# Mutations in a minibinder against a Nocardia TerD domain-containing protein

The target is a TerD domain-containing protein from Nocardia, and the sequence used may be a single domain of it. Its site spans a stretch of strand, neighbouring loops with polar and aromatic side chains, and a largely nonpolar helical patch. The binder is a helical protein of 63 residues. Every structure and binding effect described here is computed, not measured.

Target sequence: MRKGTRLSFPLQNPDGTSPEHVAVSLGWDPSDQSLLVDFDGTVTPGTRFDLNSAALVFAGEVLVDTVYHEQLVSRDGAIAHSGDSPIGDGAGDNEVITVELGRLAPEVTSVIFLVTSYSGQSFAQIENAYLRLVDTTSGLEITRYLLSGGPHTGLAMGKLVRTPQCWYFLGIGEGIYAHHLAEAVPQMARYLP

Starting binder: MEYDFKNPKDAEEYFDQFDKEAPNKEVRYDMQVFFLRELAKGKDVQKTFDEMLELYKEYKKKQ

Predicted structure:
């Protein structure tokens, strides 16, 4: 695991106030020099990486909602899966999940962010994969994690955790075996607070 | 139906069946969340899917 250090970030602006919106952005580069092996074993030249990000919404240990490419908005409206971030970095980011922290339902205690390789490549085959955490009100990049490397087909990227003071973002960066969020969900229990 | 999580299209077939069975988007999301909750408890995928469909059929009979 390339960035094995867990980092805890209170979601606070430089002046000590809390952001209203954050974005968890996923990006990666194509590779023209690699051969791809599809799910059926077919080998093709070039790069067809299709990473899918998802947000899993928990009330304690209970999954209460999901946001991913087939369900773009959470039921409370607080989480949206959208394209490139409008906050001035659309050229690099491929998938963006935004969170309006104050709108998350009161019973929500954590949100886990994950990514799966829909196209079947491991993270060793994917160039320059990264996660960015952005305060979308200010445009400030709070942190960035490099995700490339390892034999895993999915990754628990990080989580939001509600505390009495503010929300925290905690980096996870742990590989999982999953090609779809349905495979990933049973593996998420160990990341619950 | 045989489900193979090596192919994400198999997982999508479960969700496609929710689209077919649900009378509206609210129920569709309920089916998905229930299914995923049961999987989070470590339950068998096919058994969980069958139980969800049976509960939906009983709900529909009461309408």
């Amino acid at each position: 695991m390339r960035k094995g250090t867990r980092l805890s970030f209170p979601l606070q602006n430089p002046d000590g106030t809390s952001p209203e919106h954050v974005a968890v952005s996923l990006g990666w580069d194509p590779s023209d020099q690699s051969l791809l092996v599809d799910f059926d074993g077919t080998v093709t030249p070039g790069t067809r990486f299709d990473l899918n990000s998802a947000a899993l919404v928990f009330a304690g240990e209970v999954l209460v909602d999901t946001v991913y490419h087939e369900q773009l908005v959470s039921r409370d409206g607080a989480i949206a899966h959208s394209g490139d971030s409008p906050i001035g970095d659309g050229a690099g980011d491929n998938e963006v999940i935004t969170v309006e922290l104050g709108r998350l339902a009161p019973e929500v205690t954590s949100v886990i962010f994950l990514v799966t390789s829909y196209s079947g490549q491991s993270f060793a085959q994917i160039e320059n994969a990264y996660l960015r955490l952005v305060d979308t009100t200010s445009g400030l990049e709070i942190t960035r994690y490099l995700l490339s490397g390892g034999p895993h087909t999915g990754l628990a990227m990080g989580k939001l955790v509600r505390t009495p003071q503010c929300w925290y973002f905690l980096g996870i960066g742990e590989g999982i075996y999953a090609h779809h969020l349905a495979e990933a969900v049973p593996q998420m229990a160990r990341y619950l607070p | 139906m045989e489900y193979d999580f090596k192919n994400p299209k198999d997982a999508e077939e479960y969700f496609d069946q929710f689209d077919k069975e649900a009378p509206n988007k609210e129920v569709r999301y309920d089916m998905q969340v229930f299914f995923l909750r049961e999987l989070a408890k470590g339950k068998d995928v096919q058994k969980t899917f069958d139980e969800m469909l049976e509960l939906y059929k009983e709900y529909k009979k009461k309408q």

At the start, binder helix 1 meets target Tyr68, Tyr118 and His180, while helix 2 lies along the target strand from Val62 to Thr66. Each mutant is made from the running best and compared with it.

## Tyr29Arg

The Tyr29Arg mutant's predicted affinity for the target increases greatly. In binder helix 2, Tyr29 rests against target Gln71 and Arg75. Arginine keeps those contacts, adding a salt bridge to target Asp65 and a hydrogen bond to the backbone of target Val73. Binder Arg28 also gains a hydrogen bond to target Tyr68. These polar links apparently outweigh repulsion from target Arg75, and the mutation is carried forward.

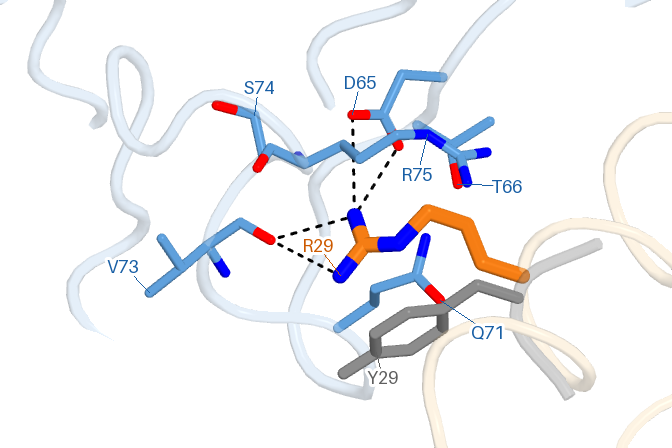
Tyr29Arg is shown near target Asp65, Gln71, Val73 and Arg75, with the old side chain gray, the new one orange and target residues blue. Here and below, any dashes link polar atoms that lie close in one sampled model; the text counts only contacts that most of the models share.

## Ala11Gly/Phe15Glu

Ala11Gly/Phe15Glu, compared with the running best, is predicted to enhance affinity. In binder helix 1, Gly11 gives up most of alanine's contact with target His180. Binder Phe15 lies against target Tyr68, His180 and Leu181, whereas Glu15 hydrogen-bonds to that tyrosine and histidine. Their polar groups plausibly suit a carboxylate despite nearby target Glu70, though neither mutation is tested alone. Both are carried forward.

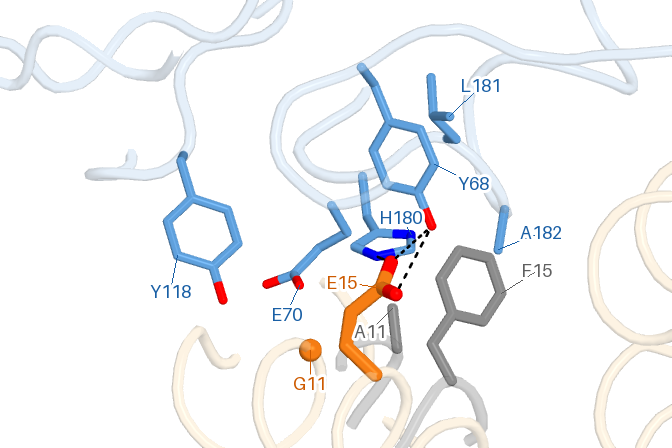
Ala11Gly/Phe15Glu is shown with target Tyr68, Glu70, Tyr118 and His180.

## Asp30Tyr

Incorporating Asp30Tyr is expected to reduce affinity. Asp30, in binder helix 2, forms a salt bridge with target Arg75, while the neutral tyrosine finds no lasting partner. Removing a negative charge near that arginine may account for the decline. The running best keeps Asp30.

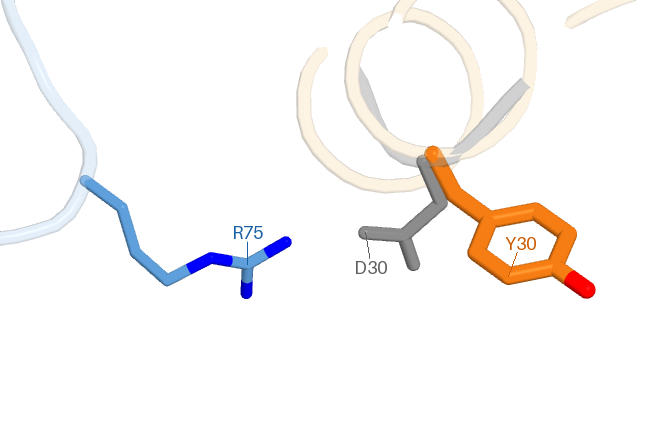
Asp30Tyr is shown with target Arg75.

## Glu12Asp/Arg29Asp

After Glu12Asp/Arg29Asp, the binder is predicted to hold the target far more loosely than the running best does. No reliable bound arrangement emerges, so the new contacts are unknown. Shortening Glu12 in binder helix 1 may disturb its contact with target Tyr118. At binder position 29, an acid replaces the salt-bridge partner of target Asp65 and would probably repel it. Neither mutation is kept.

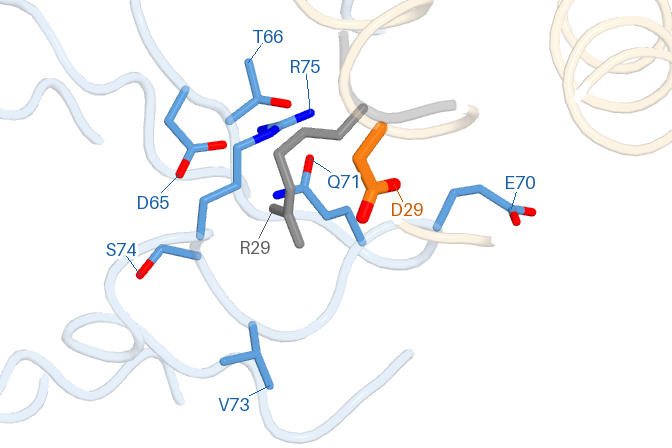
Arg29Asp is shown with target Asp65, Gln71, Val73 and Arg75.

## Glu15Lys/Leu39Trp

The Glu15Lys/Leu39Trp mutant's computed affinity decreases sharply, and its position on the target is uncertain. Lysine cannot accept hydrogen bonds from target Tyr68 and His180 as binder Glu15 can. Tryptophan may be too bulky where Leu39, in binder helix 2, touches target Ala182. Either could be responsible, and both are dropped.

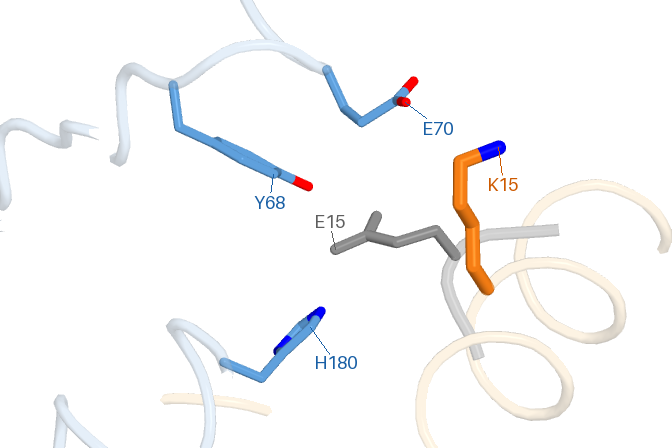
Glu15Lys is shown with target Tyr68, Glu70 and His180.

## Gln32Glu

Gln32Glu is predicted to reduce affinity relative to the running best. Gln32, in binder helix 2, hydrogen-bonds to target Thr66 and Tyr68, but glutamate engages only the tyrosine. Binder Glu15 also exchanges target Tyr68 for hydrogen bonds to target His69 and Tyr118. A charged group that cannot donate hydrogen bonds seems to fit this network less well than an amide. Gln32 stays.

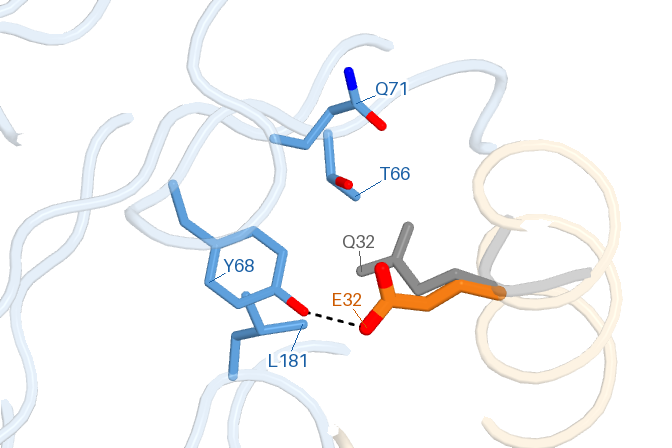
Gln32Glu is shown with target Thr66, Tyr68, Gln71 and Leu181.

## Tyr14Gln/Arg37Leu

Incorporating Tyr14Gln/Arg37Leu greatly reduces predicted affinity and leaves no dependable model of the complex. Beforehand, Tyr14 in binder helix 1 only grazes target His180 and Ala182. Arg37, in helix 2, lies against target Val62 and hydrogen-bonds to the backbone of target Leu63. A leucine side chain cannot make such a bond, which may contribute, although the mutations' effects cannot be separated. Both are discarded.

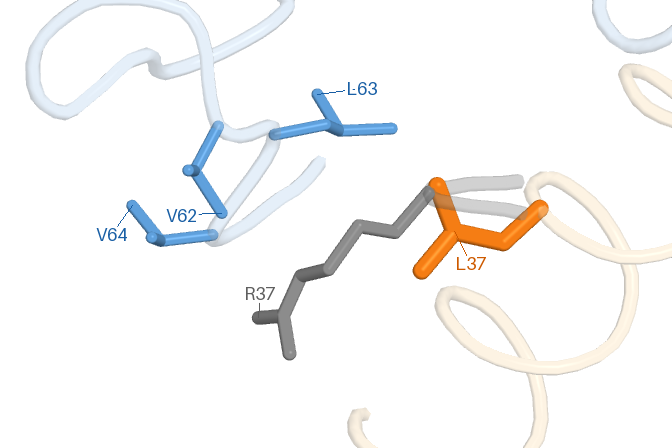
Arg37Leu is shown with target Val62, Leu63 and Val64.

## Pro8Trp/Arg29His

After Pro8Trp/Arg29His, the modelled binder holds the target about as tightly as the running best does. Pro8, in binder helix 1, only brushes target Tyr118, and tryptophan makes no stable contact. Binder His29 replaces the salt bridge to target Asp65 with a hydrogen bond and sits against target Gln71, Ser74 and Arg75. Keeping a partner for that aspartate may explain the tolerance, even as binder Arg28, Gln32 and Leu36 lose contacts. The running best is unchanged.

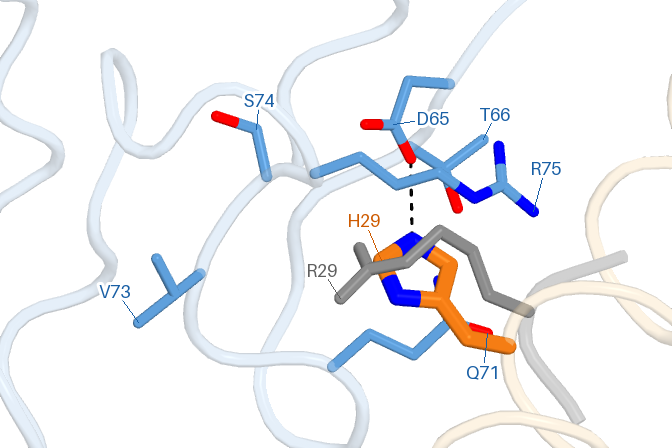
Arg29His is shown with target Asp65, Gln71, Ser74 and Arg75.

## Lys47Leu/Lys60Arg

The Lys47Leu/Lys60Arg mutant's predicted affinity increases. Binder position 47 lies in a loop and position 60 in helix 3, and neither touches the target consistently before or after. The salt bridge from binder Asp30 to target Arg75 disappears, so that bridge itself appears dispensable. The contacts do not explain the gain. Both mutations are carried forward.

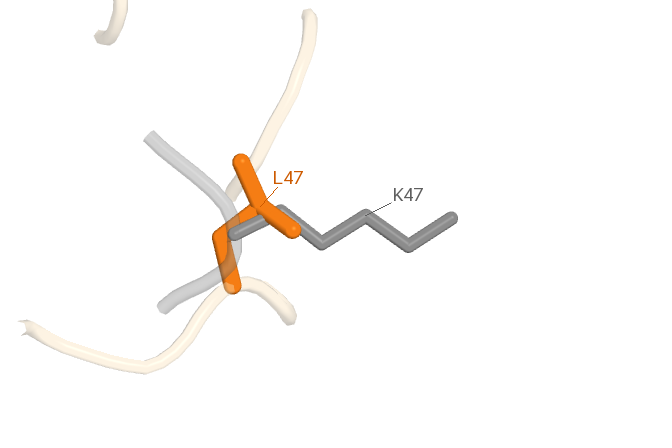
Lys47Leu is shown, with no target residue close enough to draw.

## Tyr14Val/Val33Leu

Tyr14Val/Val33Leu, compared with the running best, is predicted to reduce affinity. Binder Tyr14 by now rests on target His180 and Ala182, and the smaller valine loses that contact. In binder helix 2, Leu33 meets target Leu63, Val64 and Asp65, just as Val33 does. Loss of the ring is a plausible cause, though leucine may also fit the strand less well. Neither is retained.

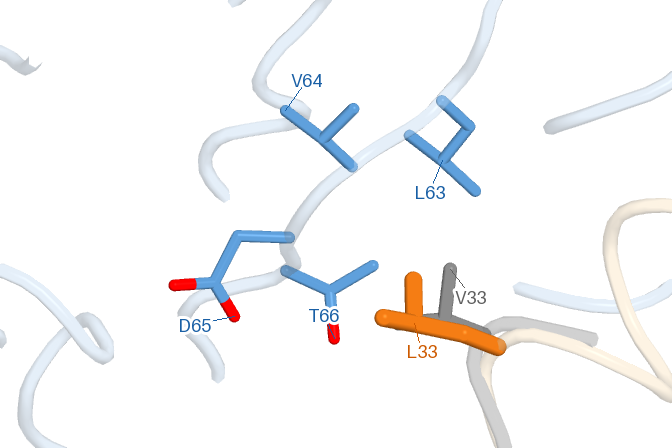
Val33Leu is shown with target Leu63, Val64, Asp65 and Thr66.

## Arg29Tyr

Incorporating Arg29Tyr is expected to reduce affinity greatly. The reversion removes the links to target Asp65 and Val73, and the binder settles in a different position, with its Tyr29 against target Phe9, Pro14 and Leu140. This suggests that arginine helps anchor the binder at the original site. The running best keeps Arg29.

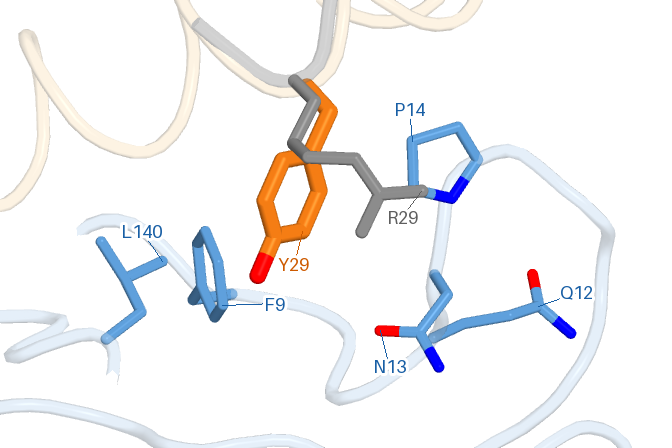
Arg29Tyr is shown near target Phe9, Pro14 and Leu140, with the old binder laid onto the new pose.

## Gln17Glu/Ala40Leu

After Gln17Glu/Ala40Leu, the binder's predicted hold is far looser than that of the running best, and it cannot be placed reliably. Gln17, in binder helix 1, has no regular target partner, while Ala40 in helix 2 lightly touches target Val185 and Pro186. Leucine might crowd that patch, but an effect of the added charge cannot be excluded. Both are dropped.

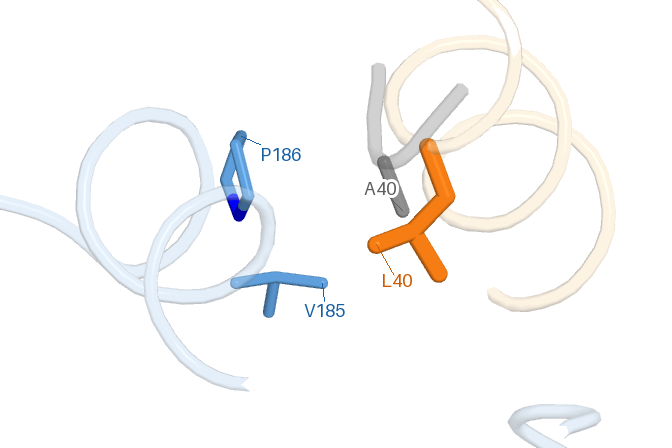
Ala40Leu is shown near target Val185 and Pro186, with the mutant laid onto the earlier design's pose.

## Lys6Ser/Arg28Lys

The Lys6Ser/Arg28Lys mutant's computed affinity decreases steeply, with no well-defined complex. In the running best, the binder's loop residue Lys6 leans on target His179. Arg28, in binder helix 2, hydrogen-bonds to target Tyr68 and forms a salt bridge with target Glu70. Lysine keeps the charge but may fail to span both partners as arginine's broad guanidinium group does. Neither mutation is kept.

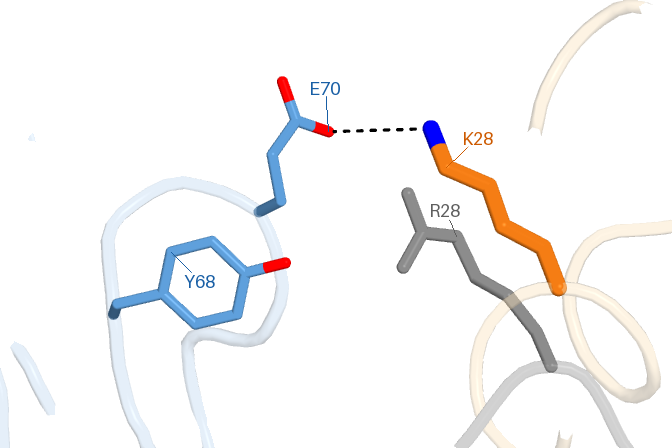
Arg28Lys is shown with target Tyr68 and Glu70.

## Gln32Asn/Ala40Leu

Gln32Asn/Ala40Leu is predicted to bring affinity far below that of the running best, leaving the binding geometry unresolved. The shorter asparagine may not reach target Thr66 and Tyr68 as binder Gln32 does. Ala40Leu again accompanies a large loss, which fits crowding near target Val185 without proving it. Both are discarded.

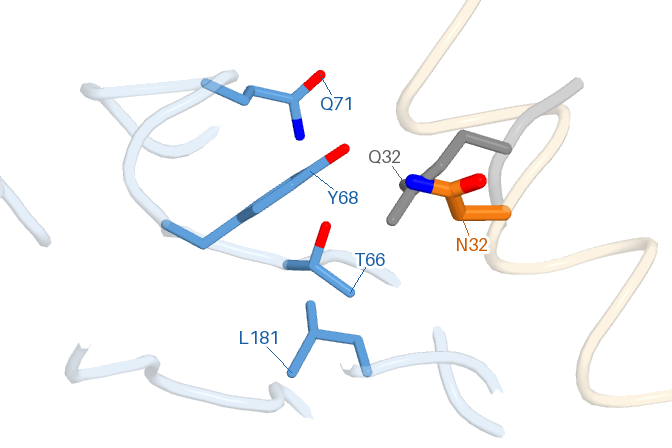
Gln32Asn is shown near target Thr66 and Tyr68, with the mutant laid onto the earlier design's pose.

## Tyr14Phe

Incorporating Tyr14Phe is not expected to alter affinity appreciably. The ring still meets target His180, though no longer target Ala182, and binder Leu36 gains contact with target Leu181. The hydroxyl therefore seems to matter little. The running best retains Tyr14.

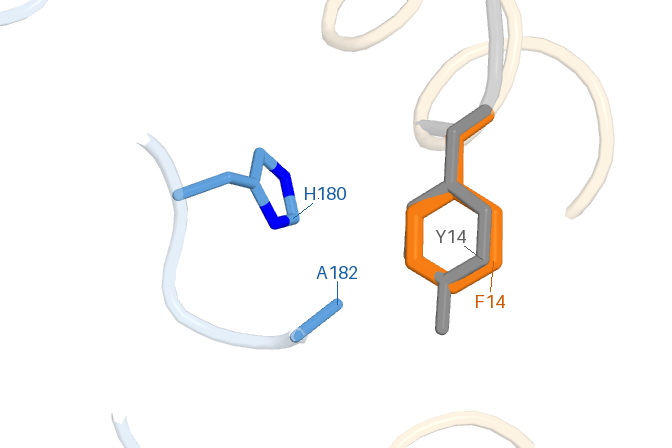
Tyr14Phe is shown with target His180 and Ala182.

## Lys6Ser/Phe18Leu

After Lys6Ser/Phe18Leu, the binder is predicted to hold the target about as tightly as the running best does. Binder Ser6 only skims target His179 and Glu183, and position 18 in helix 1 makes no sustained contact with either side chain. Binder Gln32 loses its contacts with target Thr66 and Tyr68, so these alone are unlikely to explain the earlier results at that position. Tolerance of Lys6Ser here points to Arg28Lys as the likelier cause of the Lys6Ser/Arg28Lys loss. The mutant is not carried forward.

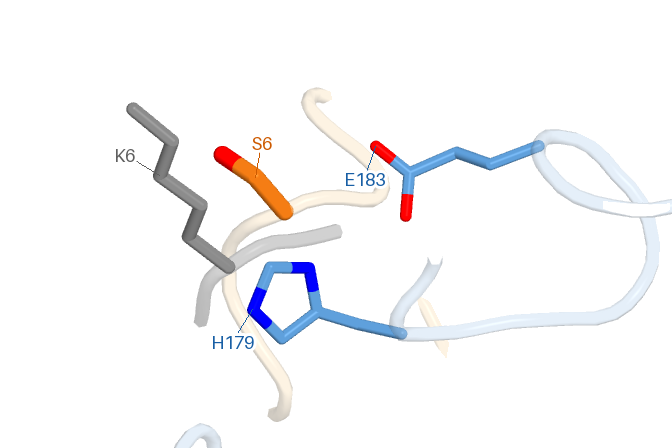
Lys6Ser is shown with target His179 and Glu183.

## The final design and what the target favors

The overall best design is Ala11Gly/Phe15Glu/Tyr29Arg/Lys47Leu/Lys60Arg. It is predicted to bind far better than the starting binder, with a confidently modelled interface.

Final binder: MEYDFKNPKDGEEYEDQFDKEAPNKEVRRDMQVFFLRELAKGKDVQLTFDEMLELYKEYRKKQ

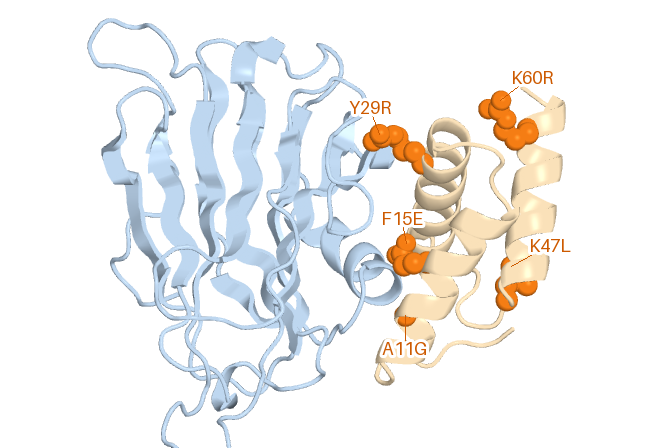
The final complex is shown with the target pale blue, the binder pale orange and the side chains that differ from the start as orange spheres.

The predictions most clearly favor a side chain at binder position 29 that bonds with target Asp65: arginine, or apparently histidine. Around target Tyr68, they favor binder Arg28, a neutral Gln32, and Glu15 as introduced alongside Gly11. An aromatic ring at binder position 14 seems to suit target His180. Binder Val33, Leu36 and Leu39 supply nonpolar contact with the target's strand and helical patch, while binder Arg37 bonds to the strand's backbone.

The predictions disfavor tyrosine at binder position 29 or 30 and glutamate at 32. Less certainly, because these mutations come in pairs, they argue against aspartate at 29, lysine at 15 or 28, a shorter amide at 32, leucine at 37, and added bulk at 33, 39 or 40.